The target is an ABM domain-containing protein from a Solirubrobacterales bacterium, possibly a single domain of the full protein. The binder is a nanobody, numbered sequentially along its chain rather than by an antibody scheme.

Target sequence: MAVGLRIKFEGGTQEQYDALHSHMGVDQNPPQGLIFHSAGPIEGGWGVIDFWQSREAFDRFVQSRLQPALQELGDRTMQTPPDVREFPVHNITKP

Starting nanobody: QVQLVESGGGLVQAGGSLRLSCAASGSIISLYDMGWYRQAPGKERELVAAIRSSDGSTYYADSVKGRFTISRDNAKNTVYLQMNSLKPEDTAVYYCAAKFGFGPKRYWGQGTQVTVSS

A model of the two together, with the target as the first chain:
Amino acid sequence: MAVGLRIKFEGGTQEQYDALHSHMGVDQNPPQGLIFHSAGPIEGGWGVIDFWQSREAFDRFVQSRLQPALQELGDRTMQTPPDVREFPVHNITKP
Amino acid sequence: QVQLVESGGGLVQAGGSLRLSCAASGSIISLYDMGWYRQAPGKERELVAAIRSSDGSTYYADSVKGRFTISRDNAKNTVYLQMNSLKPEDTAVYYCAAKFGFGPKRYWGQGTQVTVSS
């Protein structure tokens, strides 16, 4: 089942996000199962809204790409865990 | 912020088994290295078992190897500690902990009491 993720990095910055995003090469090599990724500043930090084909696809990306990137970047990226709220995707309308 | 709630503790006779659960909310456990700690009265909190997010590799304290098993269920956002062949020395409050990346902070549950009678 497709899922939506509302992600907030409390205190996160554009620089921290850009380091992580570019290190993983997401634009050049999008993860399998990613439907749509968006990121930008929000009150109190940095926001991400994602849609994935399944929760399992997101967890595979976390394990295989995100975790290694966090280890390699250390304090050059987000140091506090994000708040994450998951919801099941009933419908997607694309232009 | 991630919140952790332990359950499954109780009173059990020596040689018995218990399964502890740690339900996470407010975040997703695949983002964290997860662990179980325990603290007996008058003693320091000690690491019992851990599981890495990135590859699922596990660690066990020597005192529990072969008897305890840590596991995770990402779909249920839950981490478990299966505790077999329990001994009176295993009596403690058991805490679930989560650690994100290189951050300095661990996030703790409130704990669940395990009491092993002889």
């Amino acid at each position: 089942m497709a899922v939506g993720l509302r992600i907030k990095f409390e205190g996160g910055t554009q620089e921290q996000y850009d380091a992580l995003h570019s290190h993983m090469g997401v634009d050049q090599n999008p993860p399998q199962g990613l439907i749509f990724h968006s990121a930008g500043p929000i009150e109190g930090g940095w926001g991400v809204i994602d849609f994935w084909q399944s929760r399992e696809a997101f967890d595979r990306f976390v394990q295989s790409r995100l975790q290694p990137a966090l280890q390699e970047l250390g304090d050059r990226t987000m140091q506090t865990p994000p708040d994450v709220r998951e919801f099941p995707v009933h419908n997607i309308t694309k232009p | 912020q991630v919140q952790l709630v332990e359950s499954g503790g109780g009173l059990v006779q020596a040689g018995g088994s218990l399964r502890l659960s740690c339900a996470a909310s407010g975040s997703i456990i695949s983002l964290y290295d997860m662990g179980w700690y325990r603290q007996a009265p008058g003693k320091e909190r000690e690491l019992v078992a851990a599981i890495r997010s990135s590859d699922g590799s596990t660690y066990y304290a020597d005192s529990v190897k072969g008897r305890f098993t840590i596991s995770r269920d990402n779909a249920k956002n839950t981490v478990y500690l299966q505790m077999n062949s329990l001994k009176p020395e295993d009596t403690a409050v058991y805490y679930c902990a989560a650690k994100f990346g290189f951050g300095p902070k661990r996030y703790w549950g409130q704990g669940t009491q395990v009491t092993v009678s002889s």

The site spans a helical stretch of the target from R55 to Q71, a loop from M78 to P82, and a strand from D83 to E86. All structures and binding effects here are computed predictions, not measurements. Each mutant carries nanobody substitutions and is compared with the reference, the best design so far.

## Mutant 1

Problem: In CDR1, L31 contacts target V62, P82 and Q67; in CDR2, S54 rests against Q67. Does predicted binding survive L31I+S54I intact?

Solution: No, it weakens. I31 keeps the same partners and I54 additionally reaches target P68, but framework N77 loses its hydrogen bond to target R55. Neither substitution can be blamed individually.

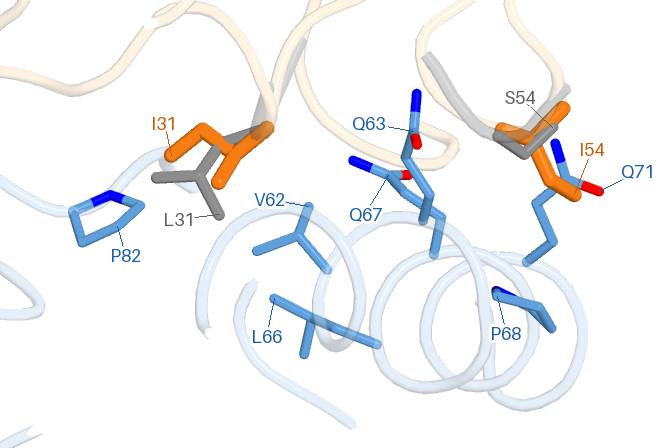
L31I+S54I near target V62, Q67, P68 and P82, with old side chains gray, new ones orange and target residues blue. Here and below, any dashes link polar atoms that lie close in one sampled model; the text counts only contacts that most of the models share.

## Mutant 2

Problem: In CDR3, G101 has no steady contact and G103 only grazes target Q79. Does G101T+G103L impair modelled binding?

Solution: No, it improves binding, and this mutant becomes the reference. T101 brushes target Q67 and L70, while L103 lies against Q79 and T80. Nanobody F102 gains target L70, though F100 loses Q79. Replacing glycines may both add buried surface and stiffen the loop.

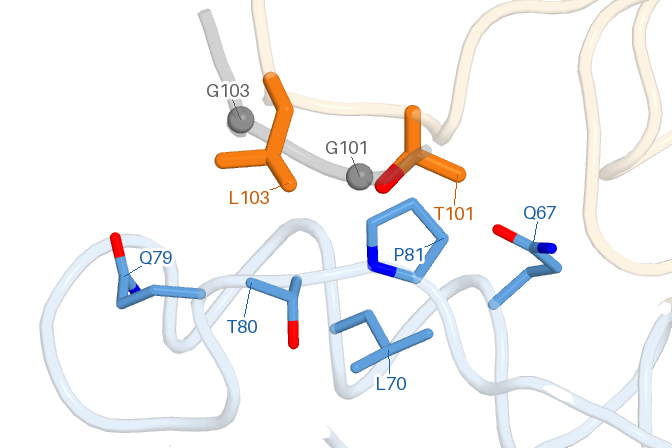
G101T+G103L beside target Q67, L70, Q79 and T80.

## Mutant 3

Problem: F102 in CDR3 covers target L70 and G74. How is F102L predicted to fare against the reference?

Solution: It fares worse. L102 retains those partners and adds Q71, so the contacts alone do not explain the decline.

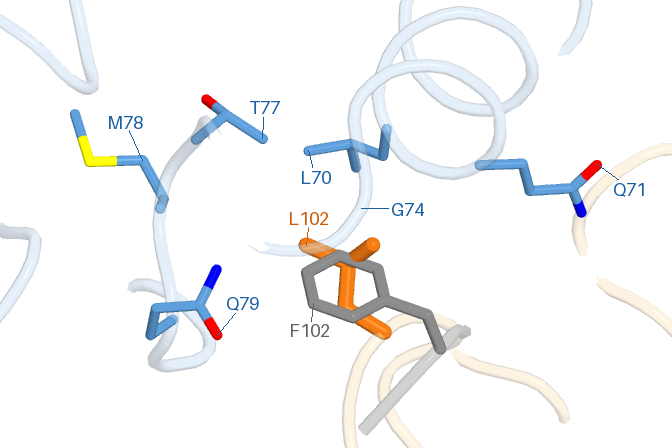
F102L beside target L70, Q71 and G74.

## Mutant 4

Problem: S53 in CDR2 hydrogen-bonds to target Q67. Would S53G likely compromise the nanobody's hold?

Solution: Unlikely; the predicted hold stays about the same, and S53 is retained. G53 only skims target Q63 and Q67, while neighboring S54 settles against Q67. The serine's bond may be worth little, since water can satisfy exposed polar groups.

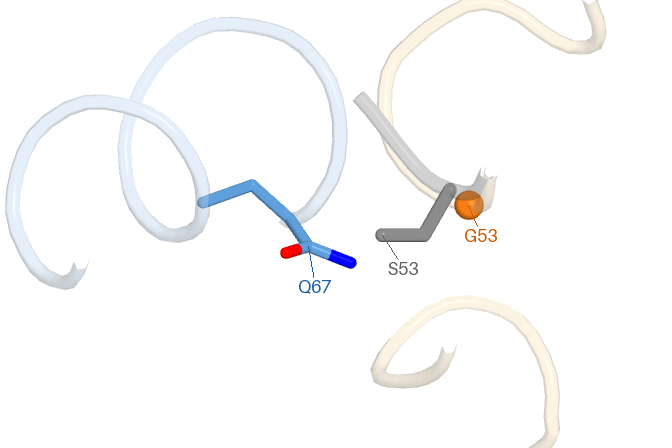
S53G beside target Q67.

## Mutant 5

Problem: Y32 in CDR1 rests on target P81, and T101 in CDR3 lightly touches Q67 and L70. Rate Y32F+T101M as positive, negative or null for predicted affinity.

Solution: Negative, most likely. F32 keeps P81, and M101 meets Q67, L70 and Q71. However, framework N74 and N77 lose their holds on target D59 and R55, respectively, which may outweigh the added packing.

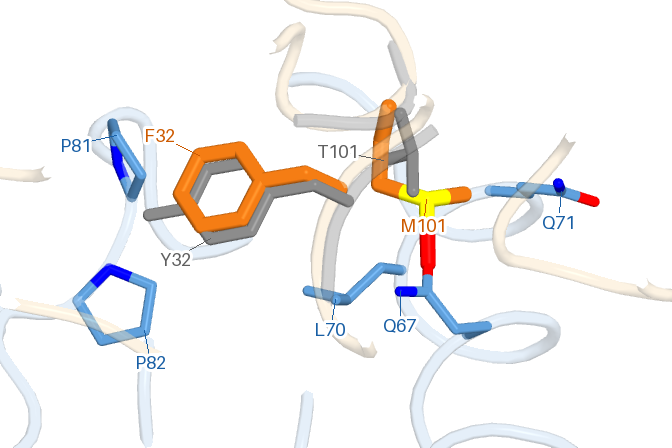
Y32F+T101M with target Q67, L70, Q71 and P81.

## Mutant 6

Problem: S27 in CDR1 hydrogen-bonds to the backbone of target P82. Statement: S27H would impair recognition. True?

Solution: True, predicted recognition is severely impaired. H27 makes only glancing contact with P82 and V84. Nanobody Q1 also loses its bond to target D83, and N74 leaves D59. The ring probably cannot fit where a small hydroxyl reaches the target backbone.

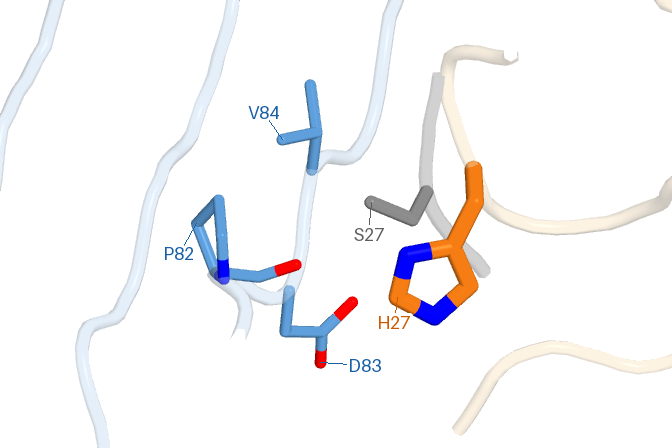
S27H beside target P82, D83 and V84.

## Mutant 7

Problem: In CDR3, F100 nestles among target L70, T80, P81 and P82, while L103 contacts Q79 and T80. Does predicted binding survive F100Y+L103N intact?

Solution: No, it weakens sharply. Y100 keeps its partners and adds Q79; N103 trades packing for a hydrogen bond to the Q79 backbone. Both substitutions add polarity, which may be costly to bury here, but their effects cannot be separated.

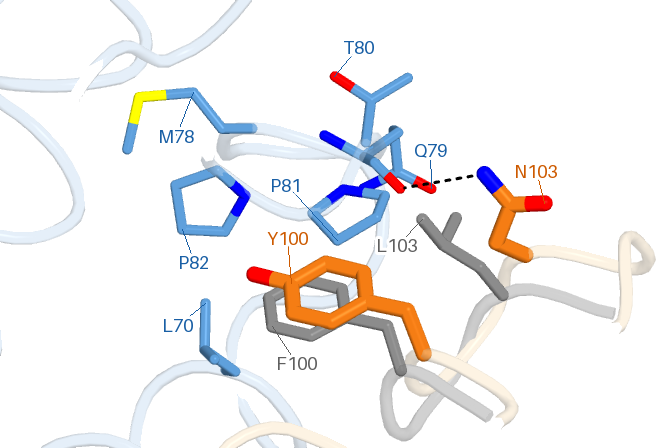
F100Y+L103N with target L70 and Q79 through P82.

## Mutant 8

Problem: L31 contacts target V62 and P82 and bonds to Q67 through its backbone; F102 covers L70 and G74. Does L31I+F102P impair modelled binding?

Solution: No, it improves binding, and both substitutions enter the reference. I31 now meets target D59 and V62, and P102 meets L70 and Q71. CDR1 rearranges: S27 and I28 bond to target V84 in place of G26, while S30 loses contacts with D59 and Q67. Proline may also steady CDR3. L31I appeared in unfavorable mutant 1 too, so its own contribution is unclear.

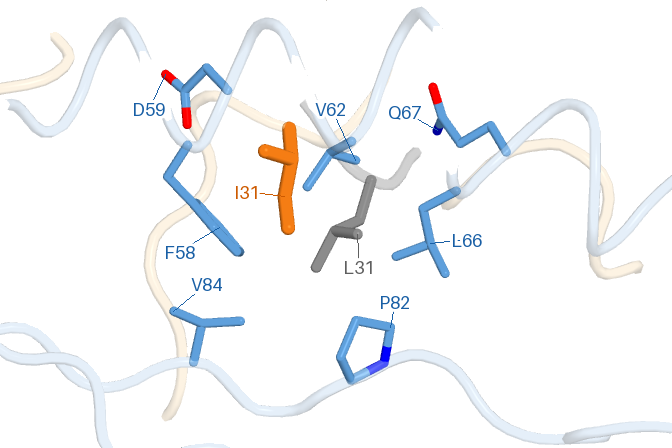
L31I among target D59, V62, Q67 and P82.

## Mutant 9

Problem: S27 now touches target D83 and bonds to the V84 backbone; Y107 in CDR3 leans on P81. How is S27I+Y107G predicted to fare?

Solution: It fares worse. Neither new residue holds a steady contact, and nanobody I28 loses its backbone bond to target V84. Removing the hydroxyl, the aromatic ring or both could be responsible.

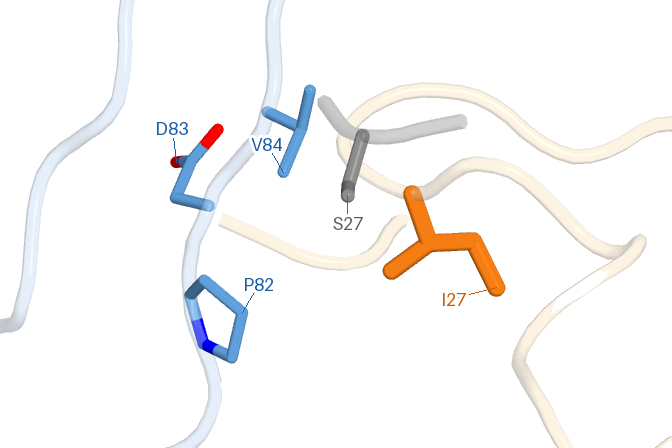
S27I beside target P82, D83 and V84.

## Mutant 10

Problem: G26 in CDR1 only skims target D83, V84 and R85. Would G26R likely compromise the hold?

Solution: Unlikely; the predicted hold tightens, and R26 joins the reference. It lies along that strand and forms a salt bridge with D83. Nanobody S27 now uses its backbone to bond to target R55 and V84, while Q1 releases D83. The charge pairing and added packing probably outweigh repulsion from nearby target R85.

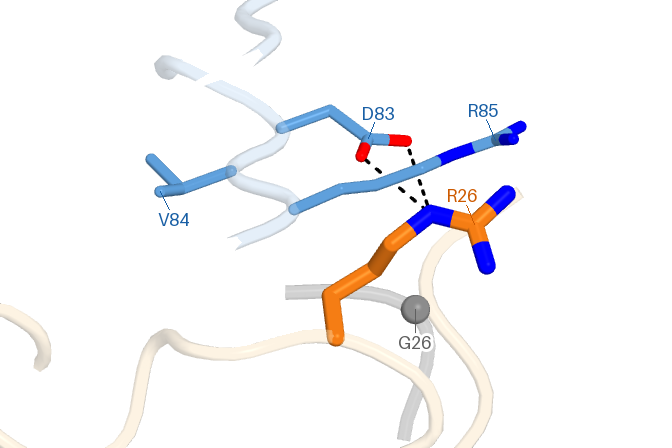
G26R beside target D83, V84 and R85.

## Mutant 11

Problem: R26 pairs with target D83, and L103 spans Q79, T80 and P81. Rate R26G+L103V as positive, negative or null for predicted affinity.

Solution: Strongly negative, most likely. G26 makes a backbone bond to target V84 but no salt bridge, V103 reaches only Q79, and the nanobody shifts. Losing arginine probably explains part of the drop, and the shorter valine may add to it.

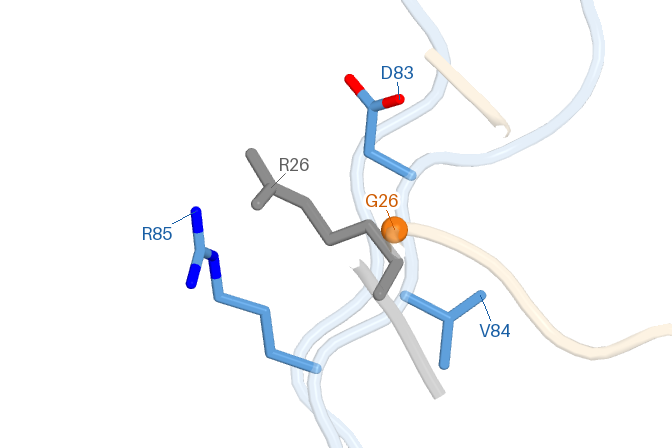
R26G beside target D83, V84 and R85, shown without L103V.

## Mutant 12

Problem: Again, R26 holds target D83 and L103 covers Q79 through P81. Statement: R26G+L103G would impair recognition. True?

Solution: True, predicted recognition suffers greatly. G103 scarcely reaches Q79, the pose shifts, and nanobody S27 loses its backbone bonds to target R55 and V84. The bond from G26 to V84 apparently cannot compensate for removing both side chains.

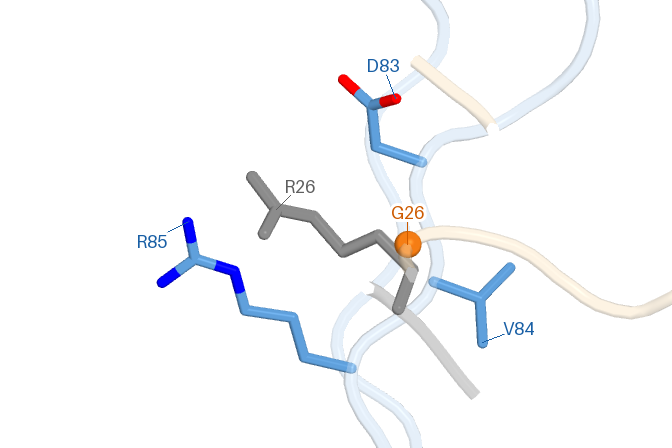
R26G beside target D83, V84 and R85, shown without L103G.

## Mutant 13

Problem: Y32 rests on target P81 and now bonds to the P82 backbone; F100 touches V62, Q67, L70, P81 and P82. Does predicted binding survive Y32F+F100M intact?

Solution: No, it weakens. F32 lacks the hydroxyl for that bond, M100 loses V62 and L70, and nanobody S27 loses a bond to the backbone of target E86. Methionine may fill this hydrophobic patch less well than a ring, although either substitution could be at fault.

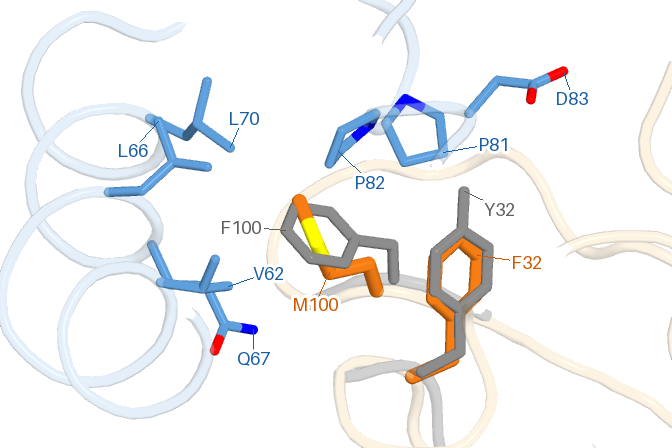
Y32F+F100M with target V62, L70, P81 and P82.

## Mutant 14

Problem: R26 forms its salt bridge with target D83, and S30 in CDR1 hydrogen-bonds to R55 and D59. Does R26Y+S30W impair modelled binding?

Solution: Yes, severely. No reliable binding arrangement emerges, so new contacts cannot be described. Plausibly, tyrosine forfeits the charge pairing while tryptophan crowds a small polar site.

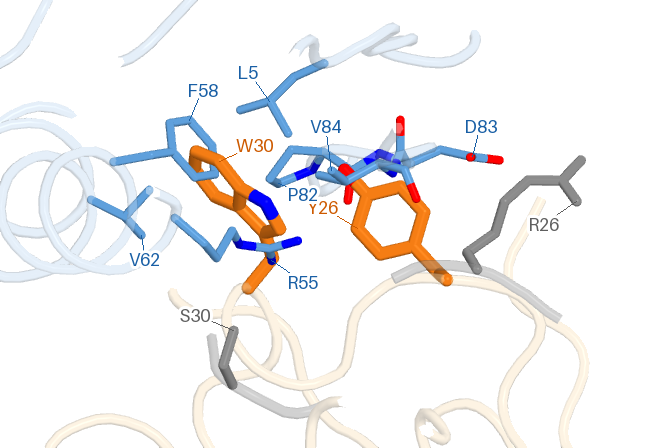
R26Y+S30W laid onto the reference pose, near target R55, F58, D83 and V84.

## Mutant 15

Problem: R26 lies along target D83 through R85, and P102 sits against L70 and Q71. How is R26G+P102L predicted to fare?

Solution: It fares far worse. G26 makes just a backbone bond to R85, and L102 exchanges L70 for Q67. The missing salt bridge probably matters, and losing proline may loosen CDR3.

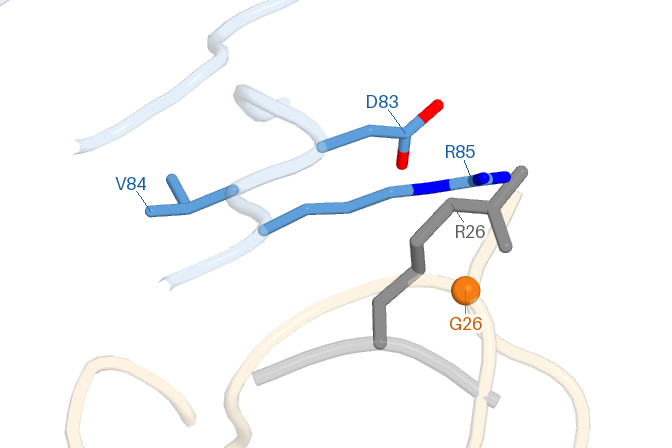
R26G beside target D83, V84 and R85, shown without P102L.

## Mutant 16

Problem: I31 touches target D59 and V62, and the T101 backbone bonds to Q67. Would I31V+T101D likely compromise the hold?

Solution: Unlikely; the predicted hold stays about the same, and the reference stands. V31 keeps the same partners, and D101 keeps the bond, presumably because it needs no particular side chain.

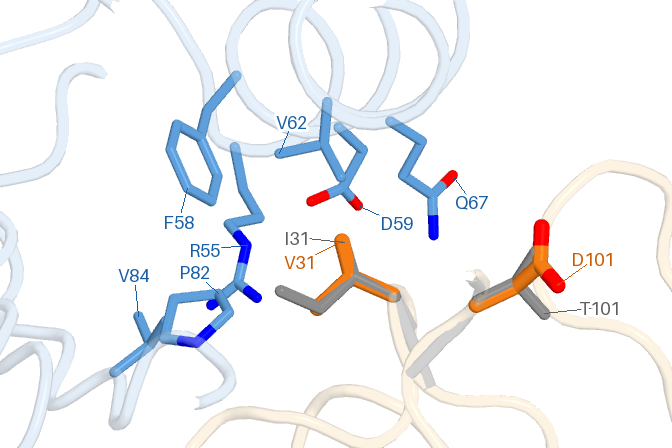
I31V+T101D with target D59, V62 and Q67.

## What the target wants

The best design is mutant 10, which carries G26R+L31I+G101T+F102P+G103L and is predicted to bind far better than the starting nanobody.

Final nanobody: QVQLVESGGGLVQAGGSLRLSCAASRSIISIYDMGWYRQAPGKERELVAAIRSSDGSTYYADSVKGRFTISRDNAKNTVYLQMNSLKPEDTAVYYCAAKFTPLPKRYWGQGTQVTVSS

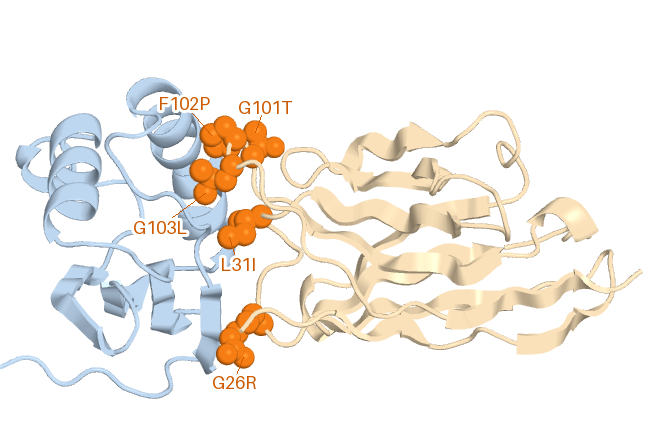
The final complex, with the target pale blue, the nanobody pale orange and side chains that differ from the start as orange spheres.

In CDR1, the predictions favor arginine at 26, opposite target D83, and a small serine at 27, close to the target strand. These positions have the clearest support, from single substitutions. They also favor keeping S30 against target R55 and D59, and Y32, whose ring and hydroxyl engage P81 and P82.

In CDR3, they favor nonpolar packing: F100 between the target helix and its prolines, P102 against L70 and Q71, L103 across Q79 through P81, and Y107 on P81. This evidence comes mostly from paired substitutions, so individual credit is uncertain.

There appears to be room for glycine at nanobody position 53, and for valine at 31 together with aspartate at 101. The predictions argue against bulk at 27, losing arginine at 26, and leucine at 102. More tentatively, they disfavor a large ring at 30, replacing F100, and a shorter or polar side chain at 103.